An aspartate surrounded by hydrophobic side chains marks this site on the actinomycete UPF0311 protein FPZ12_023595, with arginines to one side and glycine-rich loops around the edge. The binder was a nanobody of 115 residues. All structures and outcomes here were computed from a structural model, and although plausible, they remain unverified by experiment.

Target sequence: MAAGGRRNPGAVHRPAAGFVAAHRGEGGSMTHPALALELVARLEVTIGEPIDGGDTPAGRRRVIPITGGTVAGPLLRGEVLALGADWSLLRGDGVPSVTAKYLIRTHDGVVLTVTNTGTITVGPGGASGLTTPKIEAPAGEYAWLNDAVLVGTLVPLAGGGGVSLEFHRVQAG

Starting nanobody: QVQLQESGGGLVQPGGSLRLSCAASGSTFSLYNMGWYRQPPGKQREWVATINTRGTTKYADSVKGRFAISRDNAKNTVYLQMNDLKPEDTAVYYCNAFSHYRFSWGQGTQVTVSS

Computed backbone of the complex, before any changes:
């Protein structure tokens, strides 16, 4: 099919041994593919002093400036630009919510736009977040990010000057 | 920057009770997620309980039903009521506060449960 080219987007594999879905050979698999996570990048994002927006109908608004940071592979390397913020909201049920928007400049000069949303849990092991980042990329070698389904984790840095994040790509097995 | 000071620790016999207090100053206390952690002798600091800004509580399994965390926003104070104390509850107890990706910690108060 396809116009003469072979593509390997996300490393499509043959079905794993042992699936026993519908009758074989005729309709193929009648099951959803397995999901797996592939690490895209580890980030350290530095932050400034919060700007308090007070109590609003949405909750308590705290805007936390983003002052820079680093992005380390394996699939994406570069720096976090000193622009953007976490438009943090302390929800009416007391759960801190994350809405971060910022830019990454890749090691080879491409600017990516990140929107990362999620919530923070405080408990065993300290504080952590689960997030769903979205990354917009221009045409070129990073364009696969526009279609990627990403999930992330977030852990505050010990000194309070930033957060550590991991972004993972969801792949269908 | 919130500053935290614990009090109420001491020596108690097994089965006894203690109430810890943690007074906060220097920031708007009502905006902080508050908690208690403890460090048993020779072990890593471990989570005990949290209370969020709306009063929702969570507890480590080892203390459920015996410990109660509460807060009084008018007094800028969080409490840990510890009942039915056991020797394994012996530790330095630390109060903490969390907001905007930053933890603040108190200096700790010693709780010793011993015959």

Numbering runs sequentially along each chain, without an antibody scheme. At the start, the nanobody's CDR3 lay across the target's strands, CDR2 met the loop around target Asp93, and CDR1 reached target Arg60. Each design was made from the running best and compared with it, and every replacement was in the binder.

## Design 1: positions 56, 101 and 102

With proline in place of Thr56, valine in place of Tyr101 and serine in place of Arg102, the predicted effect was strongly negative. The starting nanobody remained the running best.

The complex could not be modelled reliably, so the new contacts were unknown. Tyr101 had filled a pocket lined by target Ile47, Ile64, Ile120, Leu154, Pro156 and Val163, hydrogen bonding to Asp86 within it. Arg102 had bonded to the backbone of target Gly160, while Thr56 only grazed the target. Emptying the pocket was a plausible cause, though not isolated.

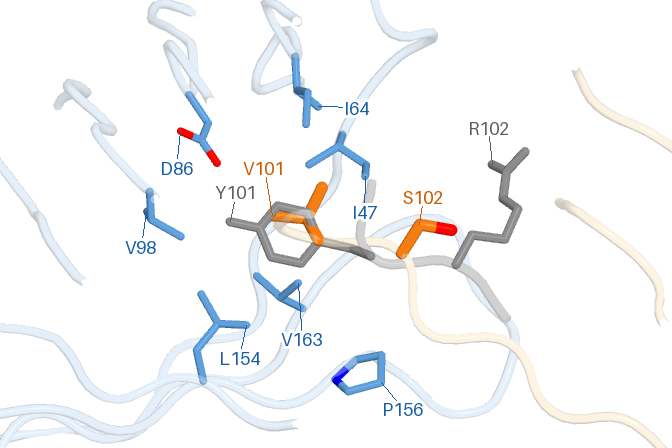
Valine in place of Tyr101 and serine in place of Arg102 near target Ile47, Asp86 and Val163, with old side chains gray, new ones orange and target residues blue. In every panel, a dashed line is a polar contact in that particular model; the text follows the consensus of the predictions, so the two can differ.

## Design 2: position 54

Alanine in place of Arg54 improved the modelled interface, and this design became the running best.

The arginine had lain along target Gly92 to Gly94, bonding to the Gly92 backbone. Alanine touched only target Asp93. Fewer contacts did not explain the gain, though a long, flexible side chain may have cost more to hold against this loop than it returned.

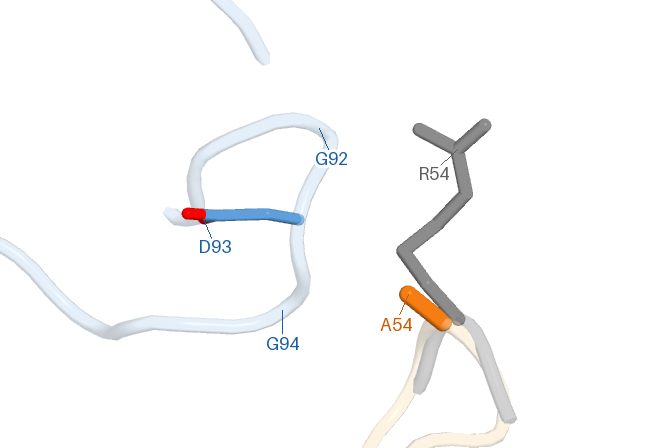
Alanine in place of Arg54 beside target Gly92, Asp93 and Gly94.

## Design 3: position 98

Tyrosine in place of Phe98 left the modelled interface about as good as before, and was not kept.

Both rings rested on target Ile120, Val122 and Ala127. Contact with target Pro156 disappeared, while binder His100 gained a hydrogen bond to target Arg62. The patch seemed indifferent to the added hydroxyl.

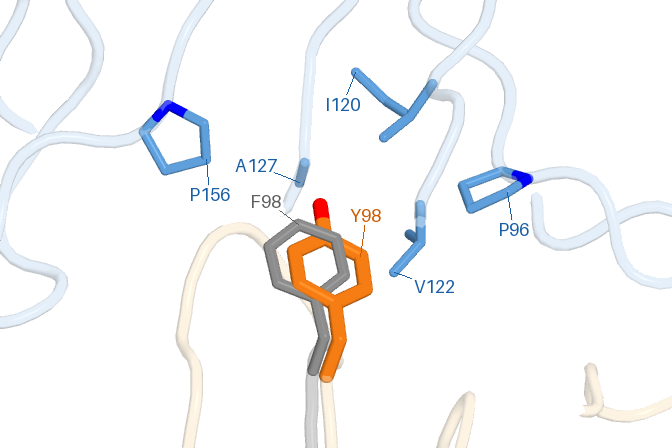
Tyrosine in place of Phe98 near target Ile120, Val122, Ala127 and Pro156.

## Design 4: position 53

The predicted effect of arginine in place of Thr53 was negative, so threonine stayed.

Arginine preserved the contact with target Leu90 and added a salt bridge to target Asp55. Those contacts did not account for the decline; the larger side chain may have fitted poorly here.

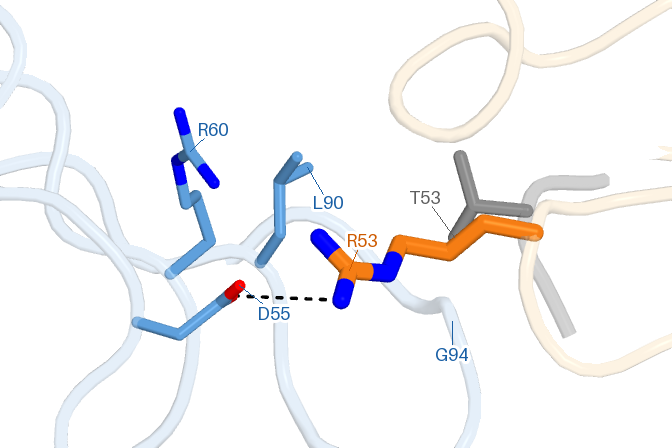
Arginine in place of Thr53 near target Asp55, Arg60 and Leu90.

## Design 5: positions 31, 52 and 53

This design had tyrosine in place of both Leu31 and Asn52, and asparagine in place of Thr53. The modelled interface deteriorated sharply, and the running best stood.

Position 31 shifted from target Arg60 to Arg62. Tyr52 lay against target Gly94 and Val95 but lost the bond to the Asp93 backbone, and Asn53 only brushed target Leu90 and Gly94. Binder Asn33 and Phe103 also left target Val122, and framework Tyr37 lost its bond to target Gly123, suggesting a broader disturbance.

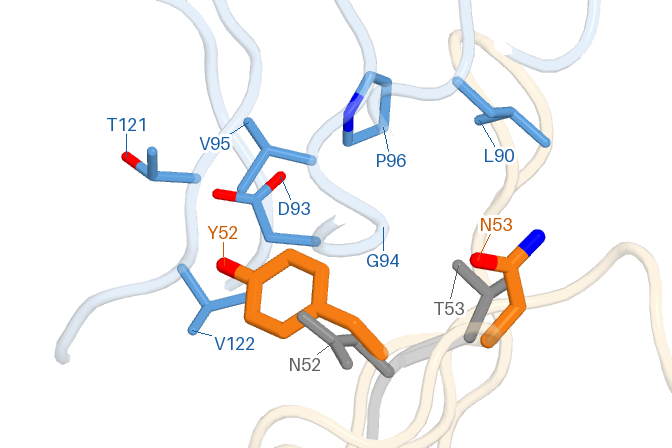
Tyrosine in place of Asn52 and asparagine in place of Thr53 near target Leu90, Asp93, Gly94 and Val95.

## Design 6: positions 33, 53 and 54

Serine in place of Asn33, isoleucine in place of Thr53 and glycine in place of Ala54 had a strongly negative predicted effect. None was retained.

Ile53 reached target Gly94 as well as Leu90, but Ser33 scarcely met target Val122 and Gly54 made only glancing contact with the Asp93 loop. Thinner packing or a looser CDR2 backbone could have been responsible.

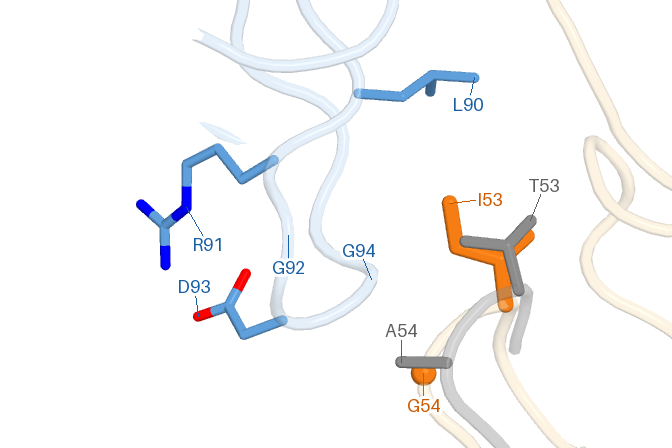
Isoleucine in place of Thr53 and glycine in place of Ala54 along target Leu90 to Gly94.

## Design 7: positions 28, 98 and 100

With aspartate in place of both Thr28 and His100, and tyrosine in place of Phe98, the modelled interface improved. All three replacements entered the running best.

Thr28 had made no lasting contact, whereas Asp28 formed a salt bridge with target Arg60. Asp100 stayed against target Pro50 and Ile64 and paired with Arg62, which lost its hydrogen bond to binder Ser99. Since Tyr98 alone had been neutral, matching the target's positive charges was the likelier source of the gain.

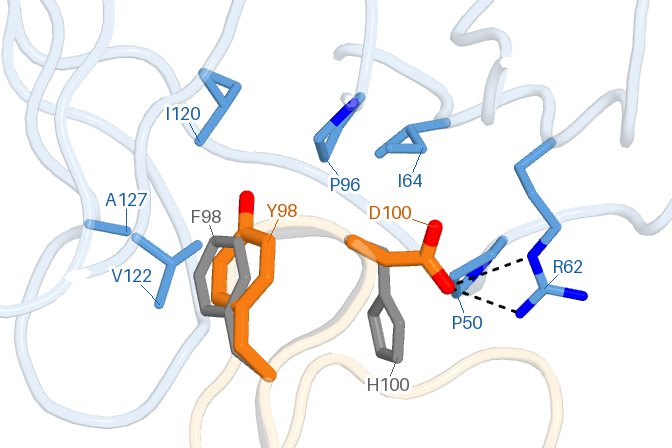
Tyrosine in place of Phe98 and aspartate in place of His100 near target Pro50, Arg62, Ile64 and Val122.

## Design 8: positions 31, 101 and 102

Aspartate in place of Leu31, leucine in place of Tyr101 and histidine in place of Arg102 made the modelled interface deteriorate, and the design was set aside.

Asp31 turned the leucine's packing against target Arg60 and Arg62 into salt bridges. Leu101, however, reached only Ile47, Ile64 and Val163 in the target pocket and could not bond to Asp86. His102 lost the bonds to the backbone of target Gly48 and Gly160. These CDR3 losses may have outweighed the added charge pairing.

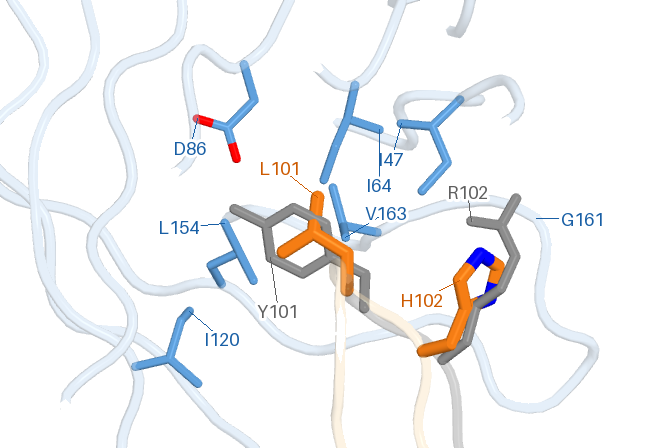
Leucine in place of Tyr101 and histidine in place of Arg102 near target Ile47, Asp86, Gly161 and Val163.

## Design 9: positions 28, 52 and 101

For glutamate in place of Asp28, histidine in place of Asn52 and phenylalanine in place of Tyr101, the predicted effect was negative. The running best was unchanged.

Glu28 switched from target Arg60 to Arg62 and approached the like charge of target Asp52. His52 lost the bond to the target's Asp93 backbone. Phe101 occupied much of the pocket, but lay against target Asp86 with no hydroxyl to offer it. Any of these could have hurt.

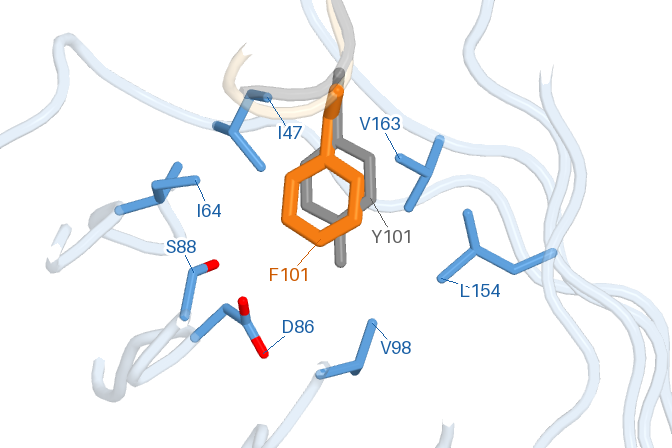
Phenylalanine in place of Tyr101 among target Ile47, Ile64, Asp86, Val98 and Leu154.

## Design 10: position 98

Phenylalanine in place of Tyr98 had an essentially neutral predicted effect, and tyrosine stayed.

The ring regained target Pro156 while holding Ile120, Val122 and Ala127. This reversal supported the inference that the aspartates, singly or together, had driven the gain in design 7.

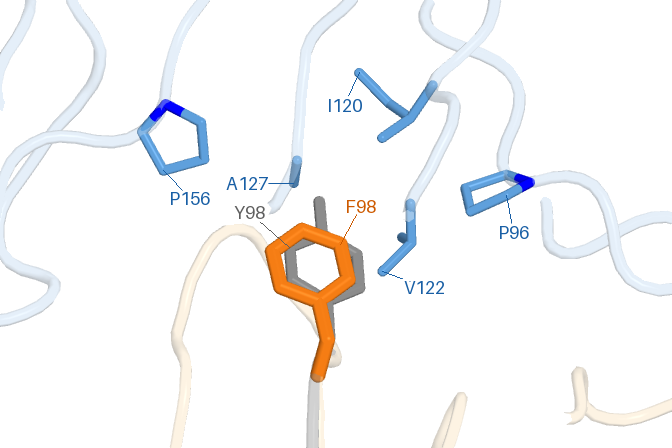
Phenylalanine in place of Tyr98 near target Ile120, Val122, Ala127 and Pro156.

## Design 11: position 56

With alanine in place of Thr56, the modelled interface neither improved nor deteriorated appreciably. The replacement was not adopted.

Threonine had only grazed target Asp93, and alanine made no persistent contact, as expected of a peripheral position.

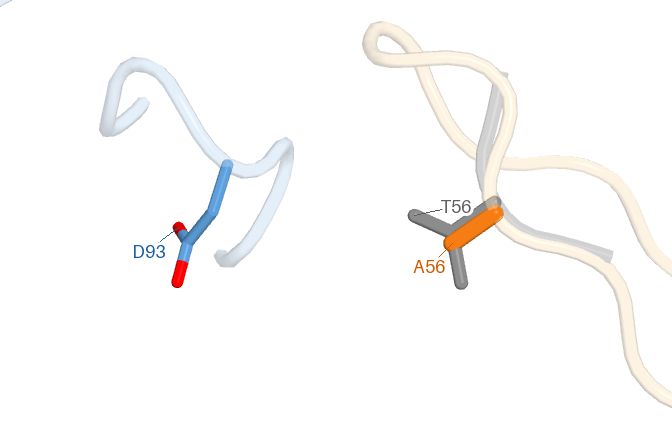
Alanine in place of Thr56 near target Asp93.

## Design 12: position 103

Leucine in place of Phe103 made little predicted difference and was not carried forward.

Leucine kept target Ala127 but gave up Val122 and Gly126, while binder Thr50 came against target Val122. An aromatic ring appeared unnecessary here.

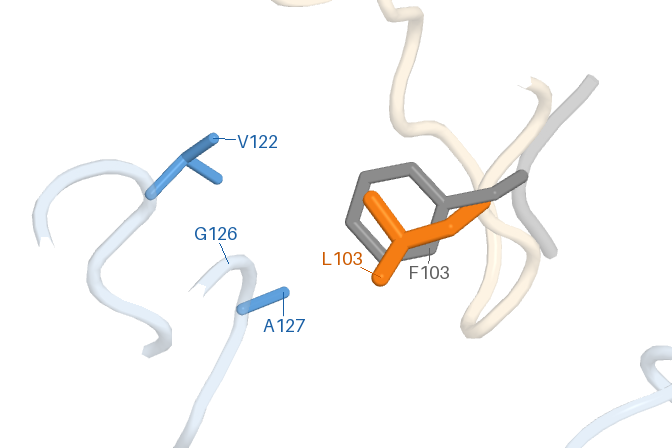
Leucine in place of Phe103 near target Val122, Gly126 and Ala127.

## Design 13: positions 30, 53 and 102

This design carried asparagine in place of Ser30, tyrosine in place of Thr53 and lysine in place of Arg102. The modelled interface deteriorated, leaving the running best intact.

Asn30 lost the serine's faint contacts. Tyr53 spread beyond target Leu90 and bonded to the backbone of Arg91 and Val95, while Lys102 traded backbone bonds for a salt bridge with target Glu49. Meanwhile, binder Asn52 and Ala54 lost target Asp93, and binder Asp28 lost target Arg60. The new contacts seemed to come at the expense of established ones.

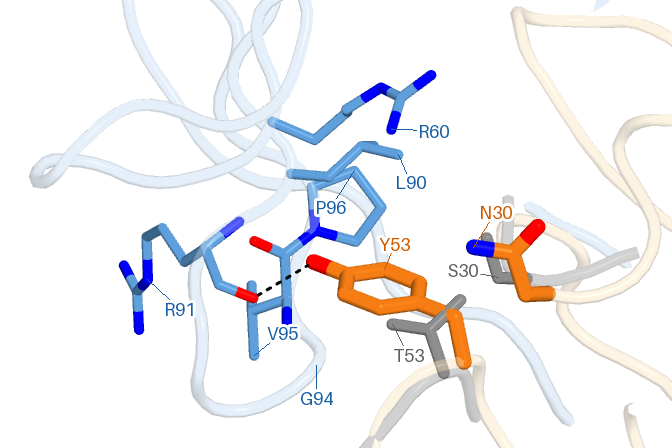
Tyrosine in place of Thr53 and asparagine in place of Ser30 near target Arg60, Leu90, Arg91 and Val95.

## Design 14: positions 33, 100 and 102

The predicted effect of threonine in place of Asn33, glycine in place of Asp100 and leucine in place of Arg102 was strongly negative. All were discarded.

Thr33 left target Val122, and Leu102 exchanged backbone bonds for packing against target Ile47 and Pro50. Gly100 made only light contacts, and the salt bridges to target Arg62 and Arg60 both disappeared. Losing so much polar anchoring probably contributed.

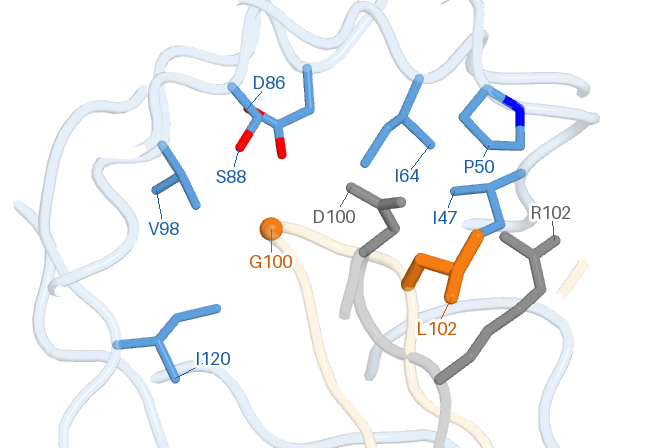
Leucine in place of Arg102 and glycine in place of Asp100 near target Ile47, Pro50, Ile64 and Asp86.

## Design 15: positions 33, 99 and 103

Isoleucine in place of both Asn33 and Phe103, with leucine in place of Ser99, had a positive predicted effect. This became the running best.

Ile33 added target Pro96 to the existing Val122 contact. Ile103 kept target Ala127 and exchanged Val122 and Gly126 for Pro156. Leu99 lightly touched target Arg62 and Leu90, where serine had made no stable contact. Binder Thr50 also bonded to the target's Val122 backbone. Better hydrophobic fit may explain the gain, which came despite binder Asp28 losing its salt bridge and Thr53 leaving target Leu90.

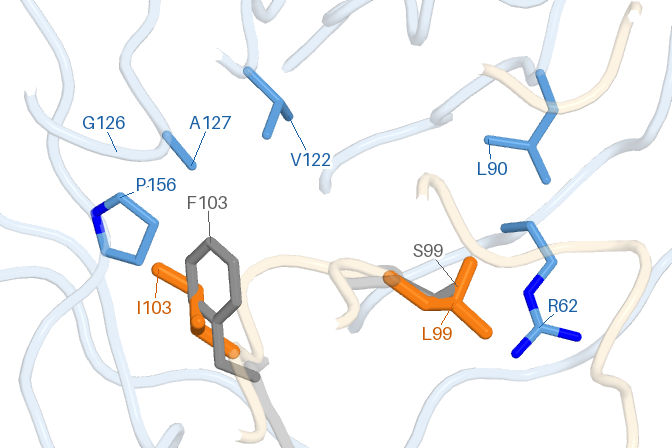
Isoleucine in place of Phe103 and leucine in place of Ser99 near target Arg62, Leu90, Ala127 and Pro156.

## Design 16: positions 50, 100 and 101

With valine in place of Thr50, glutamate in place of Asp100 and glutamine in place of Tyr101, the modelled interface deteriorated severely. The running best held.

Val50 still touched target Val122 but could not bond to its backbone. Glu100 preserved the salt bridge to target Arg62. Gln101 retained only target Ile47 and Val163 and missed Asp86, making the underfilled pocket the leading suspect.

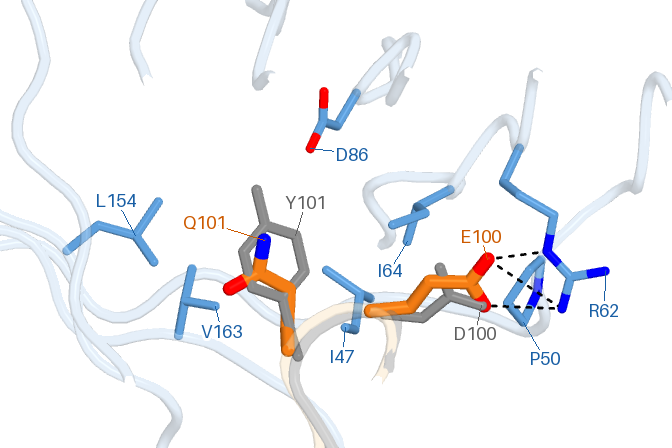
Glutamine in place of Tyr101 and glutamate in place of Asp100 near target Ile47, Arg62, Asp86 and Val163.

## Design 17: position 100

Phenylalanine in place of Asp100 had a negative predicted effect, so aspartate remained.

The ring lay against target Arg62 and Ser88, abandoning Pro50, Ile64 and the salt bridge. Neighbouring binder Tyr101 also lost target Ile120. This isolated change suggested that a compact acid suited the position better than a hydrophobic ring.

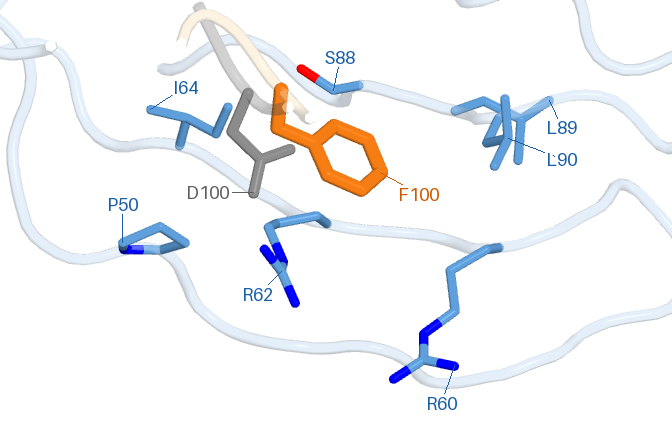
Phenylalanine in place of Asp100 near target Pro50, Arg62, Ile64 and Ser88.

## Design 18: positions 28, 98 and 100

Under threonine in place of Asp28, phenylalanine in place of Tyr98 and histidine in place of Asp100, the modelled interface deteriorated greatly. These replacements were dropped.

Neither residue at position 28 made a lasting contact, and the rings at 98 met the same target residues. His100 touched target Pro50, Arg62 and Ile64 without a salt bridge, so the missing charge was the most likely cause.

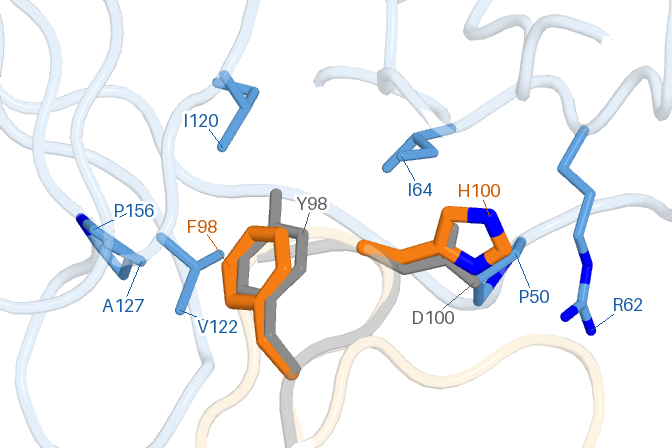
Phenylalanine in place of Tyr98 and histidine in place of Asp100 near target Pro50, Arg62, Ile64 and Val122.

## What the predictions favor

Design 15 was the best overall, with a confidently modelled interface predicted to be far better than the starting one. It carried Asp28, Ile33, Ala54, Tyr98, Leu99, Asp100 and Ile103.

Final nanobody: QVQLQESGGGLVQPGGSLRLSCAASGSDFSLYIMGWYRQPPGKQREWVATINTAGTTKYADSVKGRFAISRDNAKNTVYLQMNDLKPEDTAVYYCNAYLDYRISWGQGTQVTVSS

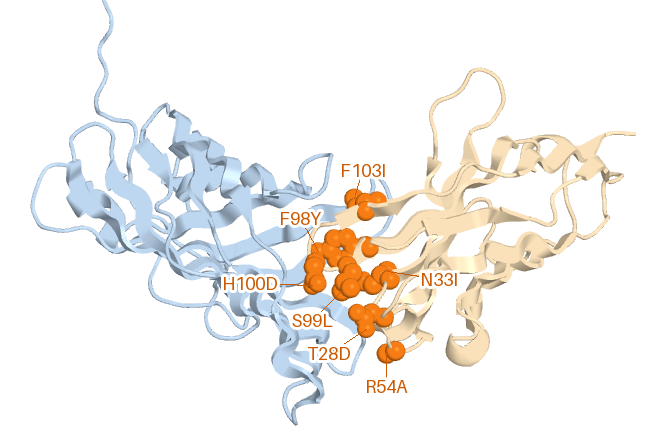
The final complex, with the target pale blue, the binder pale orange and side chains differing from the start as orange spheres.

The predictions favored tyrosine at binder position 101, its ring filling the hydrophobic pocket and its hydroxyl meeting target Asp86. Every design replacing it fared worse, although each included other changes. Beside it, they favored aspartate at 100, paired with target Arg62. Evidence for an acid at 28 was weaker, since its salt bridge did not persist.

The target's surface around Pro96, Ile120, Val122, Ala127 and Pro156 suited hydrophobic side chains: either phenylalanine or tyrosine at binder position 98, and isoleucines at 33 and 103, which succeeded together with Leu99. Along the target's backbone, the best model used small polar groups, with binder Thr50 bonding to Val122 and Asn52 to Asp93 and Gly94. Framework Tyr37 and Trp47 held the target's Gly123 loop, and binder Arg102 rested against target Gly160.

The predictions argued against arginine at binder position 53 or 54, where threonine and alanine did better, and more tentatively against other bulky residues in CDR2. Above all, they discouraged removing the charge at 100 or giving up the tyrosine at 101, even when new contacts appeared elsewhere.